How can an antibody grip a surface where greasy side chains lie among charged ones? The site on this target, a TGS domain-containing protein from Gammaproteobacteria, mixes the two, so a binder must cover nonpolar patches without stranding charges away from water. All structures and binding outcomes here come from a structure prediction model, not from measurement.

Target sequence: LAHGSNPEEFLEHTKLELFSDQVYCFTPKGRLIALPRKAICIDFAYAVHTDIGNHCSRARINGVERPLVTELQNGDGVALA

Starting antibody Fv: VH: QVHLEESGGGLVKPGGSLRLSCVASGFTFGDYFISWIRQAPGKGLEWLSYIFMKDGYPSNADSMKGRFTISRDNARSSLYLQVHSLRVEDTAVYYCARILYAEGHPSKLFDHWGQGTLVTVSS VL: QSALTQPPSASGTPGQRVTISCSGSSSNIGKDLVHWYQQLPGTAPKLLIYSNNERPSGVPDRFSGSRSGTSASLAISGLRSEDEADYYCAAWDVSTGEAVFGTGTKVTVL

Modelled complex:
């Protein structure tokens, strides 16, 4: 299984093993994106693809619309428009 | 053409304050992060902060908290660095630099730099 | 703020190859891409290499970069007198969210 269908369960396992100093977020399709601490939605957008970074105007974090400069937390699901 | 220009440096006594400016032209300032970076005479580069020019709070190096205040004025395409309680070790050339993201990656690089403004802190 | 470790100097005669090492940690070079900056005497730094080994337009192909593990390297082949400058590696540290520069290497052309 490609990291499973439950991001929260996967991330909890990762935290226990890594003592992670990074932020791990997911695309709507469940792909894992690793980001530095203090990363914001714009950083996530560019990590997905440069075109998305250059053209995104809105972000949803866990289904809730947030400003592009919102700081991300481990396990966040991020959708960009 | 992308251009960045710093100003506001000069000779200051310890304990004093300065406001440094970075003026940009040739690109849409609000679409970019801009960084402050300094270099003490004969020393290497030290990252200080960056800010998204349209919105948000700055990201500062932990070592700079409490003495430096970064701010922006989008109407003037300007970035400012207010340096408080200056010390001799703050003597440096201060640069502003535009940030780009690496292709498909959250890594950031400094693609254009101003020529710097010298701050000298001496009694 | 920690620094990436570089040799303080490197030298060569015209036409030689000079390499500059850059040593970091698992939280910076080990996780991020490495960028290099050239600072000619009396001038501001200029982007020289980005994303480990990519050259911006106008940078000749005699400059190349690589990254392996927690270390990176810059190579200057066909050394020329105009290459005399300070060279800095840089990366972002994922554990702090901060940029980290190398200590700098002065390249001298003999």
């Amino acid at each position: 299984l490609a990291h499973g269908s439950n991001p929260e369960e996967f991330l909890e396992h990762t935290k226990l093993e890594l003592f992670s100093d990074q932020v791990y977020c997911f695309t709507p399709k469940g792909r894992l994106i690793a980001l530095p601490r203090k990363a914001i939605c714009i950083d996530f957008a560019y990590a997905v693809h440069t075109d998305i970074g250059n053209h995104c105007s809105r972000a949803r974090i866990n289904g809730v619309e947030r400003p592009l400069v919102t700081e991300l937390q481990n396990g966040d699901g991020v959708a960009l428009a | 053409q992308v251009h960045l220009e710093e100003s506001g440096g000069g000779l200051v006594k310890p304990g004093g304050s300065l406001r440094l400016s970075c003026v940009a032209s040739g690109f849409t300032f609000g679409d970019y992060f801009i960084s402050w970076i300094r270099q003490a005479p004969g020393k290497g580069l030290e990252w200080l902060s960056y800010i998204f020019m349209k919105d948000g709070y700055p990201s500062n190096a932990d070592s700079m908290k409490g003495r430096f205040t970064i701010s922006r004025d989008n109407a003037r395409s300007s970035l400012y660095l207010q340096v408080h309680s200056l010390r001799v070790e703050d003597t440096a050339v201060y640069y502003c630099a535009r940030i780009l993201y690496a292709e498909g990656h959250p890594s950031k690089l400094f693609d254009h730099w101003g020529q710097g403004t010298l701050v000298t802190v001496s009694s | 703020q920690s620094a990436l470790t570089q040799p303080p100097s490197a030298s060569g005669t015209p036409g030689q190859r000079v390499t500059i090492s850059c040593s970091g940690s698992s939280s910076n070079i080990g996780k991020d891409l490495v960028h290099w900056y050239q600072q000619l005497p009396g001038t501001a730094p200029k982007l020289l290499i980005y994303s480990n080994n990519e050259r911006p337009s106008g940078v000749p192909d005699r400059f190349s970069g690589s990254r392996s593990g927690t270390s990176a390297s810059l190579a200057i082949s066909g050394l020329r007198s105009e290459d005399e400058a300070d060279y800095y590696c840089a990366a972002w540290d994922v554990s702090t969210g901060e940029a980290v520069f190398g200590t700098g290497t002065k390249v001298t052309v003999l």

Numbering runs sequentially along each chain. Antibody residues are marked heavy-chain or light-chain, and each mutant is built on, and compared with, the running best.

What does heavy-chain Pro106 to Lys do in CDR-H3?

Result: The mutant is far less likely to bind, by the model. Proline nestles against target Leu35, Pro36 and Ala47, whereas lysine yields no reliable complex. A long, charged side chain probably suits this nonpolar patch poorly.

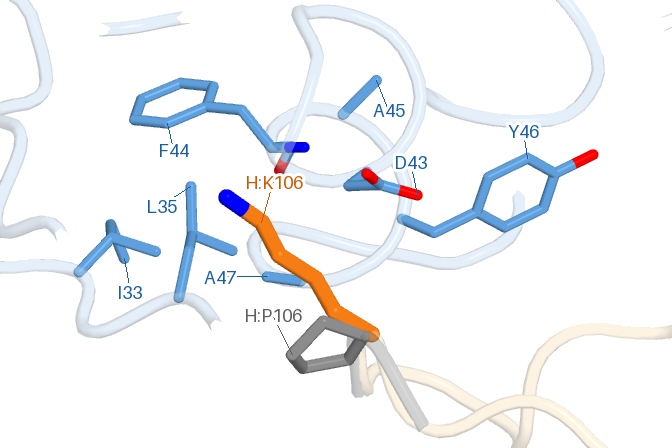
Heavy-chain Pro106 to Lys, overlaid on the earlier pose near target Leu35 and Ala47, with the old side chain gray, the new orange and the target blue. Each close-up shows one of several predicted models, with close polar atoms joined by dashes; the description keeps to bonds found in a majority of the models.

What about heavy-chain Gly30 to Asp, in CDR-H1?

Result: The replacement is predicted to improve binding and joins the running best. Neither residue steadily touches the target, and light-chain Ser95 and Thr96 lose backbone hydrogen bonds to target Arg37 and Lys38. The contacts do not explain the gain.

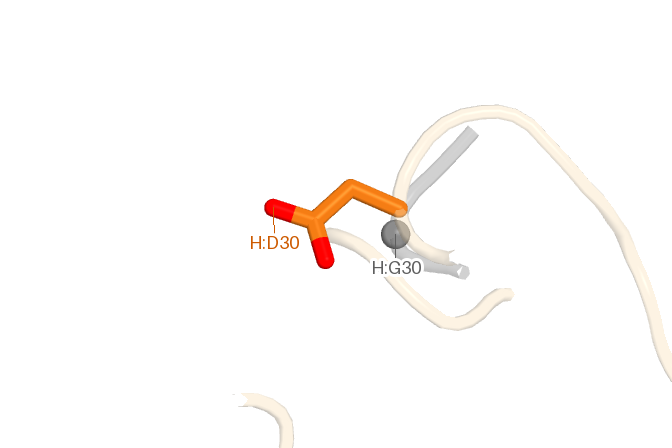
Heavy-chain Gly30 to Asp, with no target residue near enough to draw.

How does heavy-chain Phe33 to Thr fare in the same loop?

Result: It underperforms in silico. The ring rests on target Ile40 and Ile42, which threonine seems too short to reach. Heavy-chain Phe52 picks up target Ile40 and Asp43, and heavy-chain Met53 meets target Tyr46, apparently without compensating.

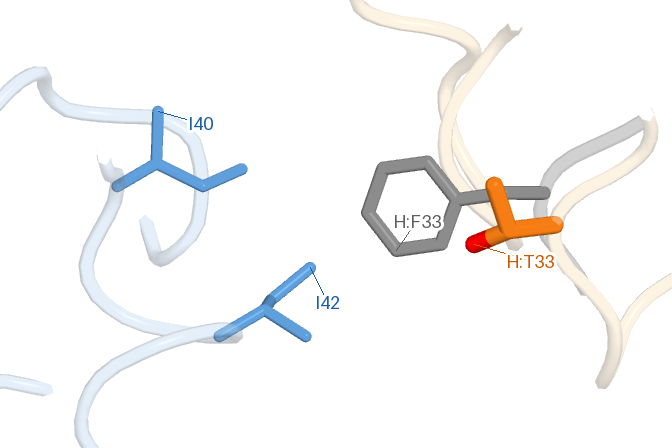
Heavy-chain Phe33 to Thr beside target Ile40 and Ile42.

What if heavy-chain Phe52 to Asn in CDR-H2 accompanies heavy-chain Lys108 to Arg in CDR-H3?

Result: Predicted binding is much weaker. Previously, phenylalanine covers target Ile42 and Val69 while lysine forms a salt bridge with target Asp43; the mutant cannot be placed confidently. Arginine keeps the charge, making the lost ring a plausible cause, but neither replacement is tested alone.

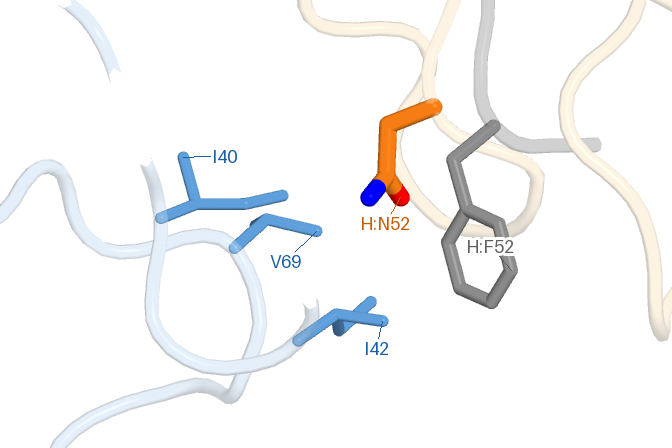
Heavy-chain Phe52 to Asn, overlaid near target Ile40, Ile42 and Val69.

What follows from light-chain Gly97 to Val, in CDR-L3?

Result: This is predicted to impair binding severely. Glycine only grazes target Pro36 and Arg37, and valine leaves the docking uncertain. Its branched side chain may crowd the loop or disfavor a backbone shape that glycine allows.

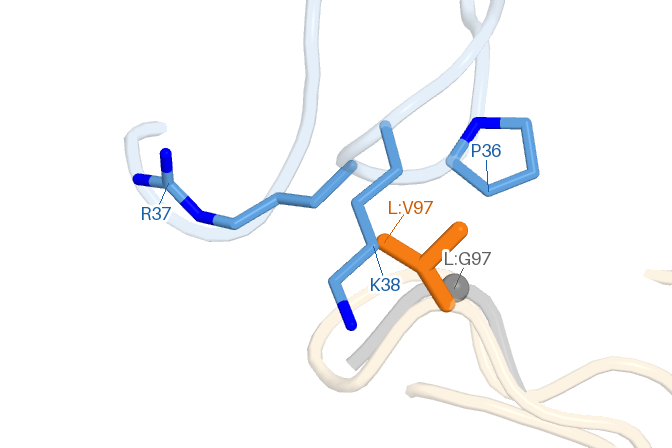
Light-chain Gly97 to Val, overlaid near target Pro36, Arg37 and Lys38.

And heavy-chain Ala102 to Ser, in CDR-H3?

Result: By the model, binding becomes far less likely. Alanine just brushes target Thr50, yet serine gives no dependable complex. So faint a contact does not explain so large a loss.

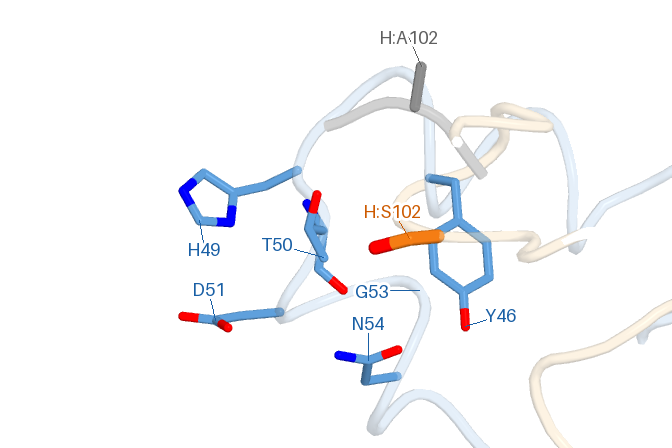
Heavy-chain Ala102 to Ser, overlaid near target Tyr46 and Thr50.

What happens with heavy-chain Pro106 to Glu plus light-chain Lys31 to Gly, in CDR-L1?

Result: The pair greatly underperforms in silico, with no settled placement. It removes both the proline on the nonpolar patch and a lysine that, in the running best, pairs with target Asp21 and lies against Gln22. Either loss could be responsible.

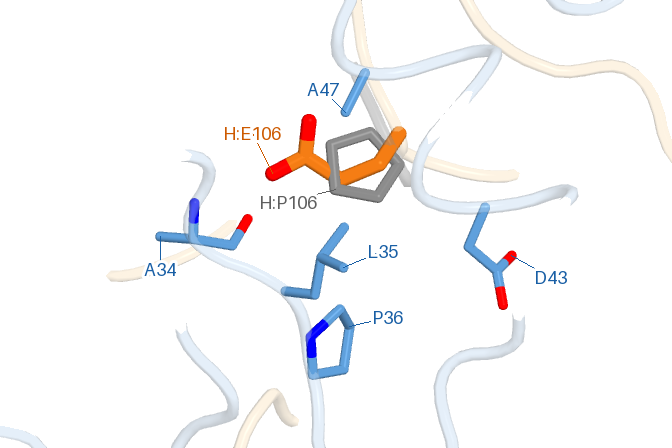
Heavy-chain Pro106 to Glu, overlaid near target Leu35, Pro36 and Ala47.

What does light-chain Lys31 to Leu do alone?

Result: The mutant is predicted to bind much more weakly, and its position on the target is unresolved. Leucine offers hydrocarbon but cannot replace the salt bridge to target Asp21, suggesting that charge matters here.

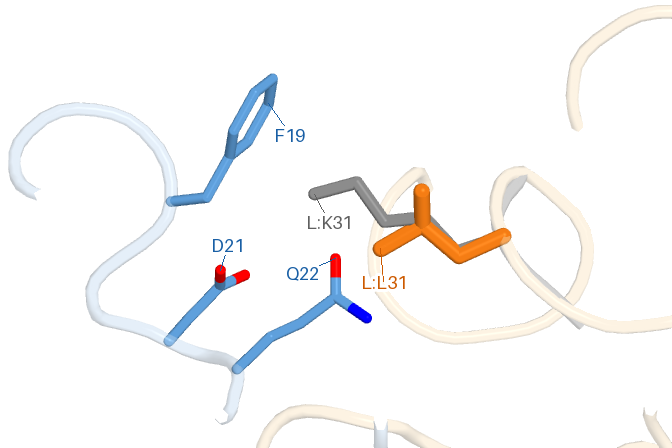
Light-chain Lys31 to Leu, overlaid near target Phe19, Asp21 and Gln22.

And light-chain Lys31 to Arg?

Result: Tighter binding is predicted, and arginine is carried forward. It keeps the salt bridge to target Asp21 and the packing against Gln22, adding a hydrogen bond to Gln22 and contact with target Phe19. Its broad, flat guanidinium group probably supplies these extras while preserving the charge.

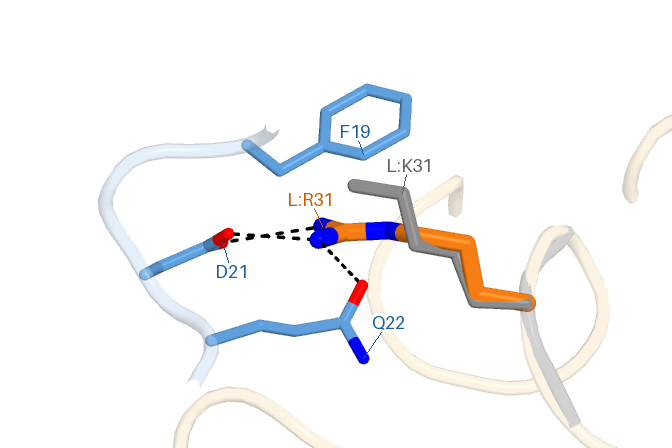
Light-chain Lys31 to Arg beside target Phe19, Asp21 and Gln22.

How does heavy-chain Tyr101 to Asn, in CDR-H3, fare with light-chain Arg31 to Met?

Result: Together they are predicted to impair binding sharply, leaving no trustworthy complex. Tyrosine lies against target Ile42, Asp43 and Tyr46 and hydrogen-bonds to Asp43. Asparagine lacks its ring, and methionine lacks arginine's charge for target Asp21; their effects cannot be separated.

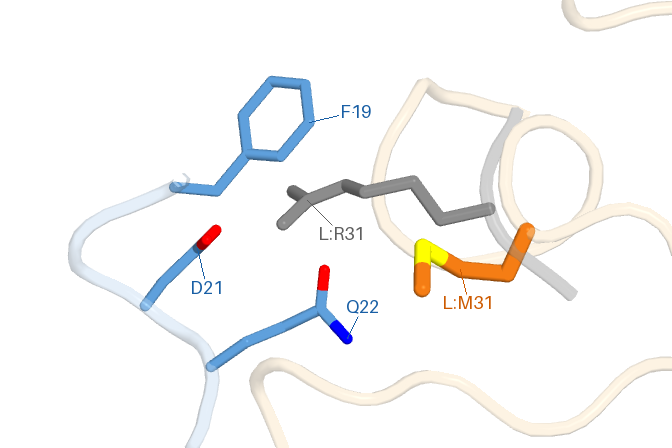
Light-chain Arg31 to Met, overlaid near target Phe19, Asp21 and Gln22.

What about light-chain Arg31 to Val?

Result: It underperforms by a wide margin in silico and finds no convincing fit. Short, neutral valine presumably can neither pair with target Asp21 nor span Phe19 and Gln22 as arginine does.

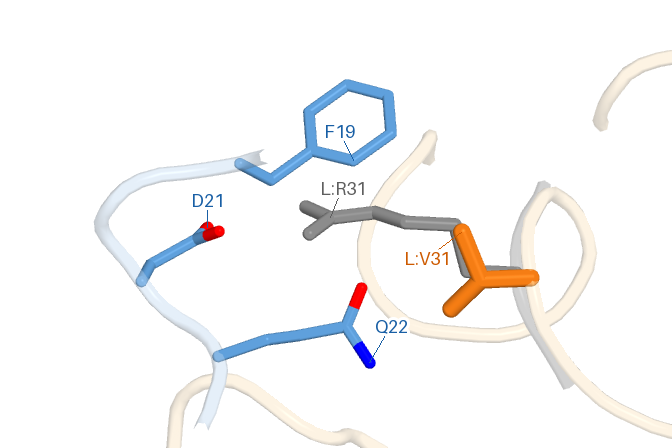
Light-chain Arg31 to Val, overlaid near target Phe19, Asp21 and Gln22.

What comes of heavy-chain Phe52 to Tyr with heavy-chain Asp111 to Ser, the latter in CDR-H3?

Result: The mutant outperforms the running best in silico, and both replacements stay. By this stage phenylalanine touches only target Ile42, while tyrosine, still aromatic, also reaches Val69. Heavy-chain position 111 has no stable target contact before or after. The added packing may help, but neither replacement can be credited alone.

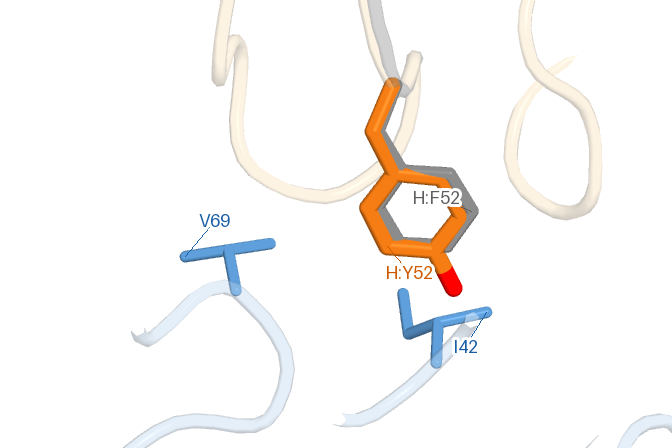
Heavy-chain Phe52 to Tyr beside target Ile42 and Val69.

What does heavy-chain Phe29 to Ser do in CDR-H1?

Result: Much weaker binding is predicted. Neither residue holds a target contact, but light-chain Arg31 loses target Phe19 and light-chain Ser95 loses target Asp21, while light-chain Glu98 gains a salt bridge to target Lys38. The ring may support the antibody's own fold, an indirect role these contacts cannot establish.

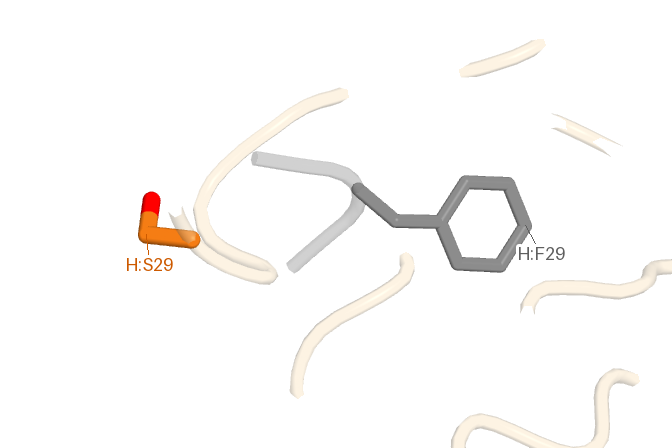
Heavy-chain Phe29 to Ser, with the old binder overlaid on the new pose and no target residue nearby.

And heavy-chain Asp31 to Glu, in the same loop?

Result: Predicted binding is essentially unchanged, so the running best keeps aspartate. Both side chains are acidic, and neither consistently engages the target.

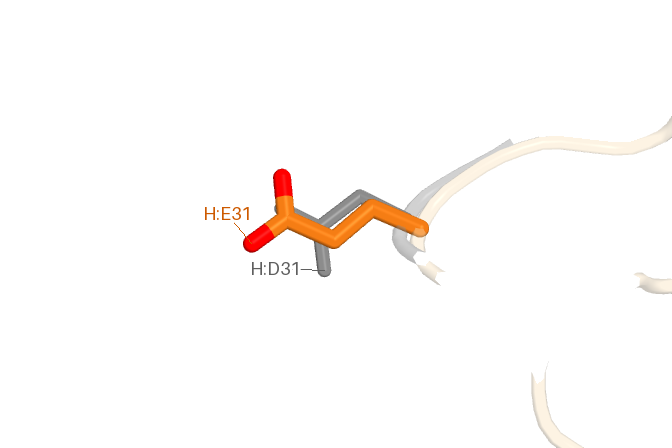
Heavy-chain Asp31 to Glu, with no target residue in drawing range.

How does heavy-chain Tyr101 to Asp fare?

Result: The model finds this mutant far less likely to bind and cannot dock it reliably. Aspartate gives up the ring that covers target Ile42 and Tyr46, and may repel target Asp43, tyrosine's hydrogen-bond partner.

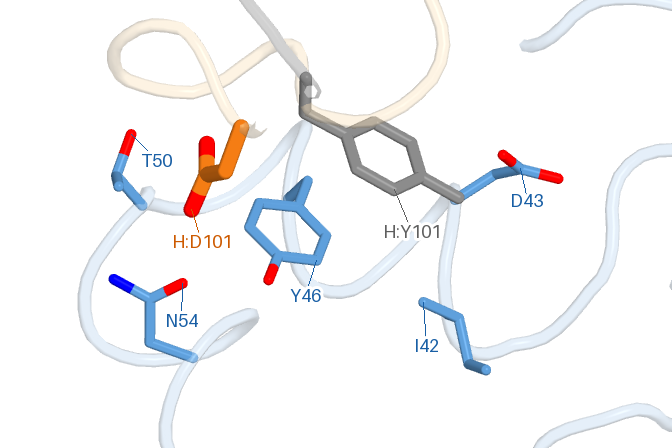
Heavy-chain Tyr101 to Asp, overlaid near target Ile42, Asp43 and Tyr46.

What if heavy-chain Tyr101 to His comes with light-chain Val94 to Ser, in CDR-L3?

Result: The combination is predicted to impair binding greatly. Histidine retains the hydrogen bond to target Asp43 and contact with Tyr46, but loses packing against Ile42 and Asp43. Serine keeps target Pro36 and the backbone hydrogen bond with Arg37, but loses Gln22. Light-chain Arg31 also loses target Phe19 and its hydrogen bond to Gln22. Thinner packing may explain the decline, though each replacement's share is unknown.

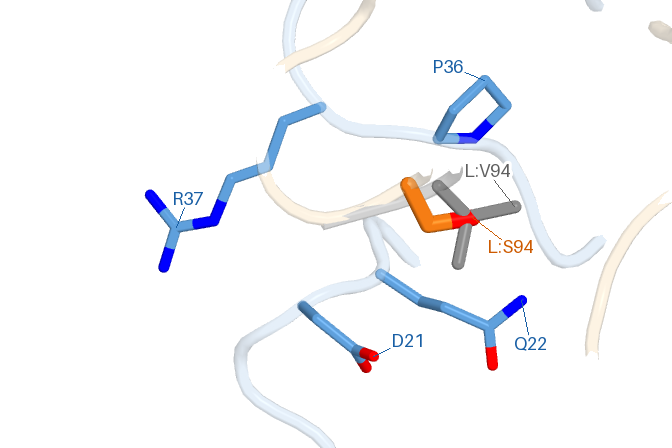
Light-chain Val94 to Ser beside target Gln22, Pro36 and Arg37.

What about light-chain Ser95 to Gly, also in CDR-L3?

Result: The mutant is predicted to bind more weakly. Serine rests against target Asp21, whereas glycine only skims Asp21 and Arg37. Removing the side chain probably costs packing and may loosen the loop.

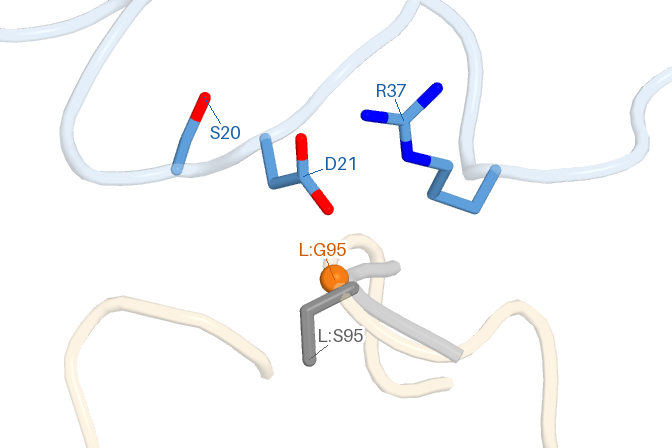
Light-chain Ser95 to Gly beside target Ser20, Asp21 and Arg37.

Which design comes out best overall? It carries heavy-chain Gly30 to Asp, Phe52 to Tyr and Asp111 to Ser, with light-chain Lys31 to Arg. It far outperforms the start in silico, and its interface is modelled with confidence.

Final sequence: VH: QVHLEESGGGLVKPGGSLRLSCVASGFTFDDYFISWIRQAPGKGLEWLSYIYMKDGYPSNADSMKGRFTISRDNARSSLYLQVHSLRVEDTAVYYCARILYAEGHPSKLFSHWGQGTLVTVSS VL: QSALTQPPSASGTPGQRVTISCSGSSSNIGRDLVHWYQQLPGTAPKLLIYSNNERPSGVPDRFSGSRSGTSASLAISGLRSEDEADYYCAAWDVSTGEAVFGTGTKVTVL

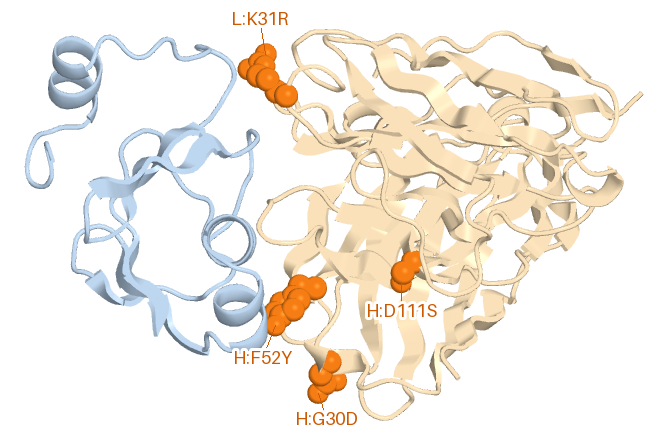
The final complex, with the target pale blue, the binder pale orange and side chains that differ from the start as orange spheres.

What does this target want from a binder? The predictions favor aromatic rings over the target's Ile40, Ile42, Tyr46 and Val69, supplied by heavy-chain Phe33, Tyr52, Tyr57 and Tyr101, and compact, nonpolar heavy-chain Pro106 against target Leu35, Pro36 and Ala47. Around these, the favored design matches charges: light-chain Arg31 with target Asp21, heavy-chain Lys108 with target Asp43, and heavy-chain Asp62 with target Lys38. Heavy-chain Gly104 and His105 and light-chain Val94 add backbone hydrogen bonds, and heavy-chain Asp30 is preferred without a steady contact.

The predictions argue against shrinking the interface rings, putting a charge at heavy-chain position 106, neutralizing light-chain position 31 or trimming light-chain Ser95. They also favor keeping heavy-chain Phe29 and Ala102 and light-chain Gly97, where little or no target contact does not make replacement safe.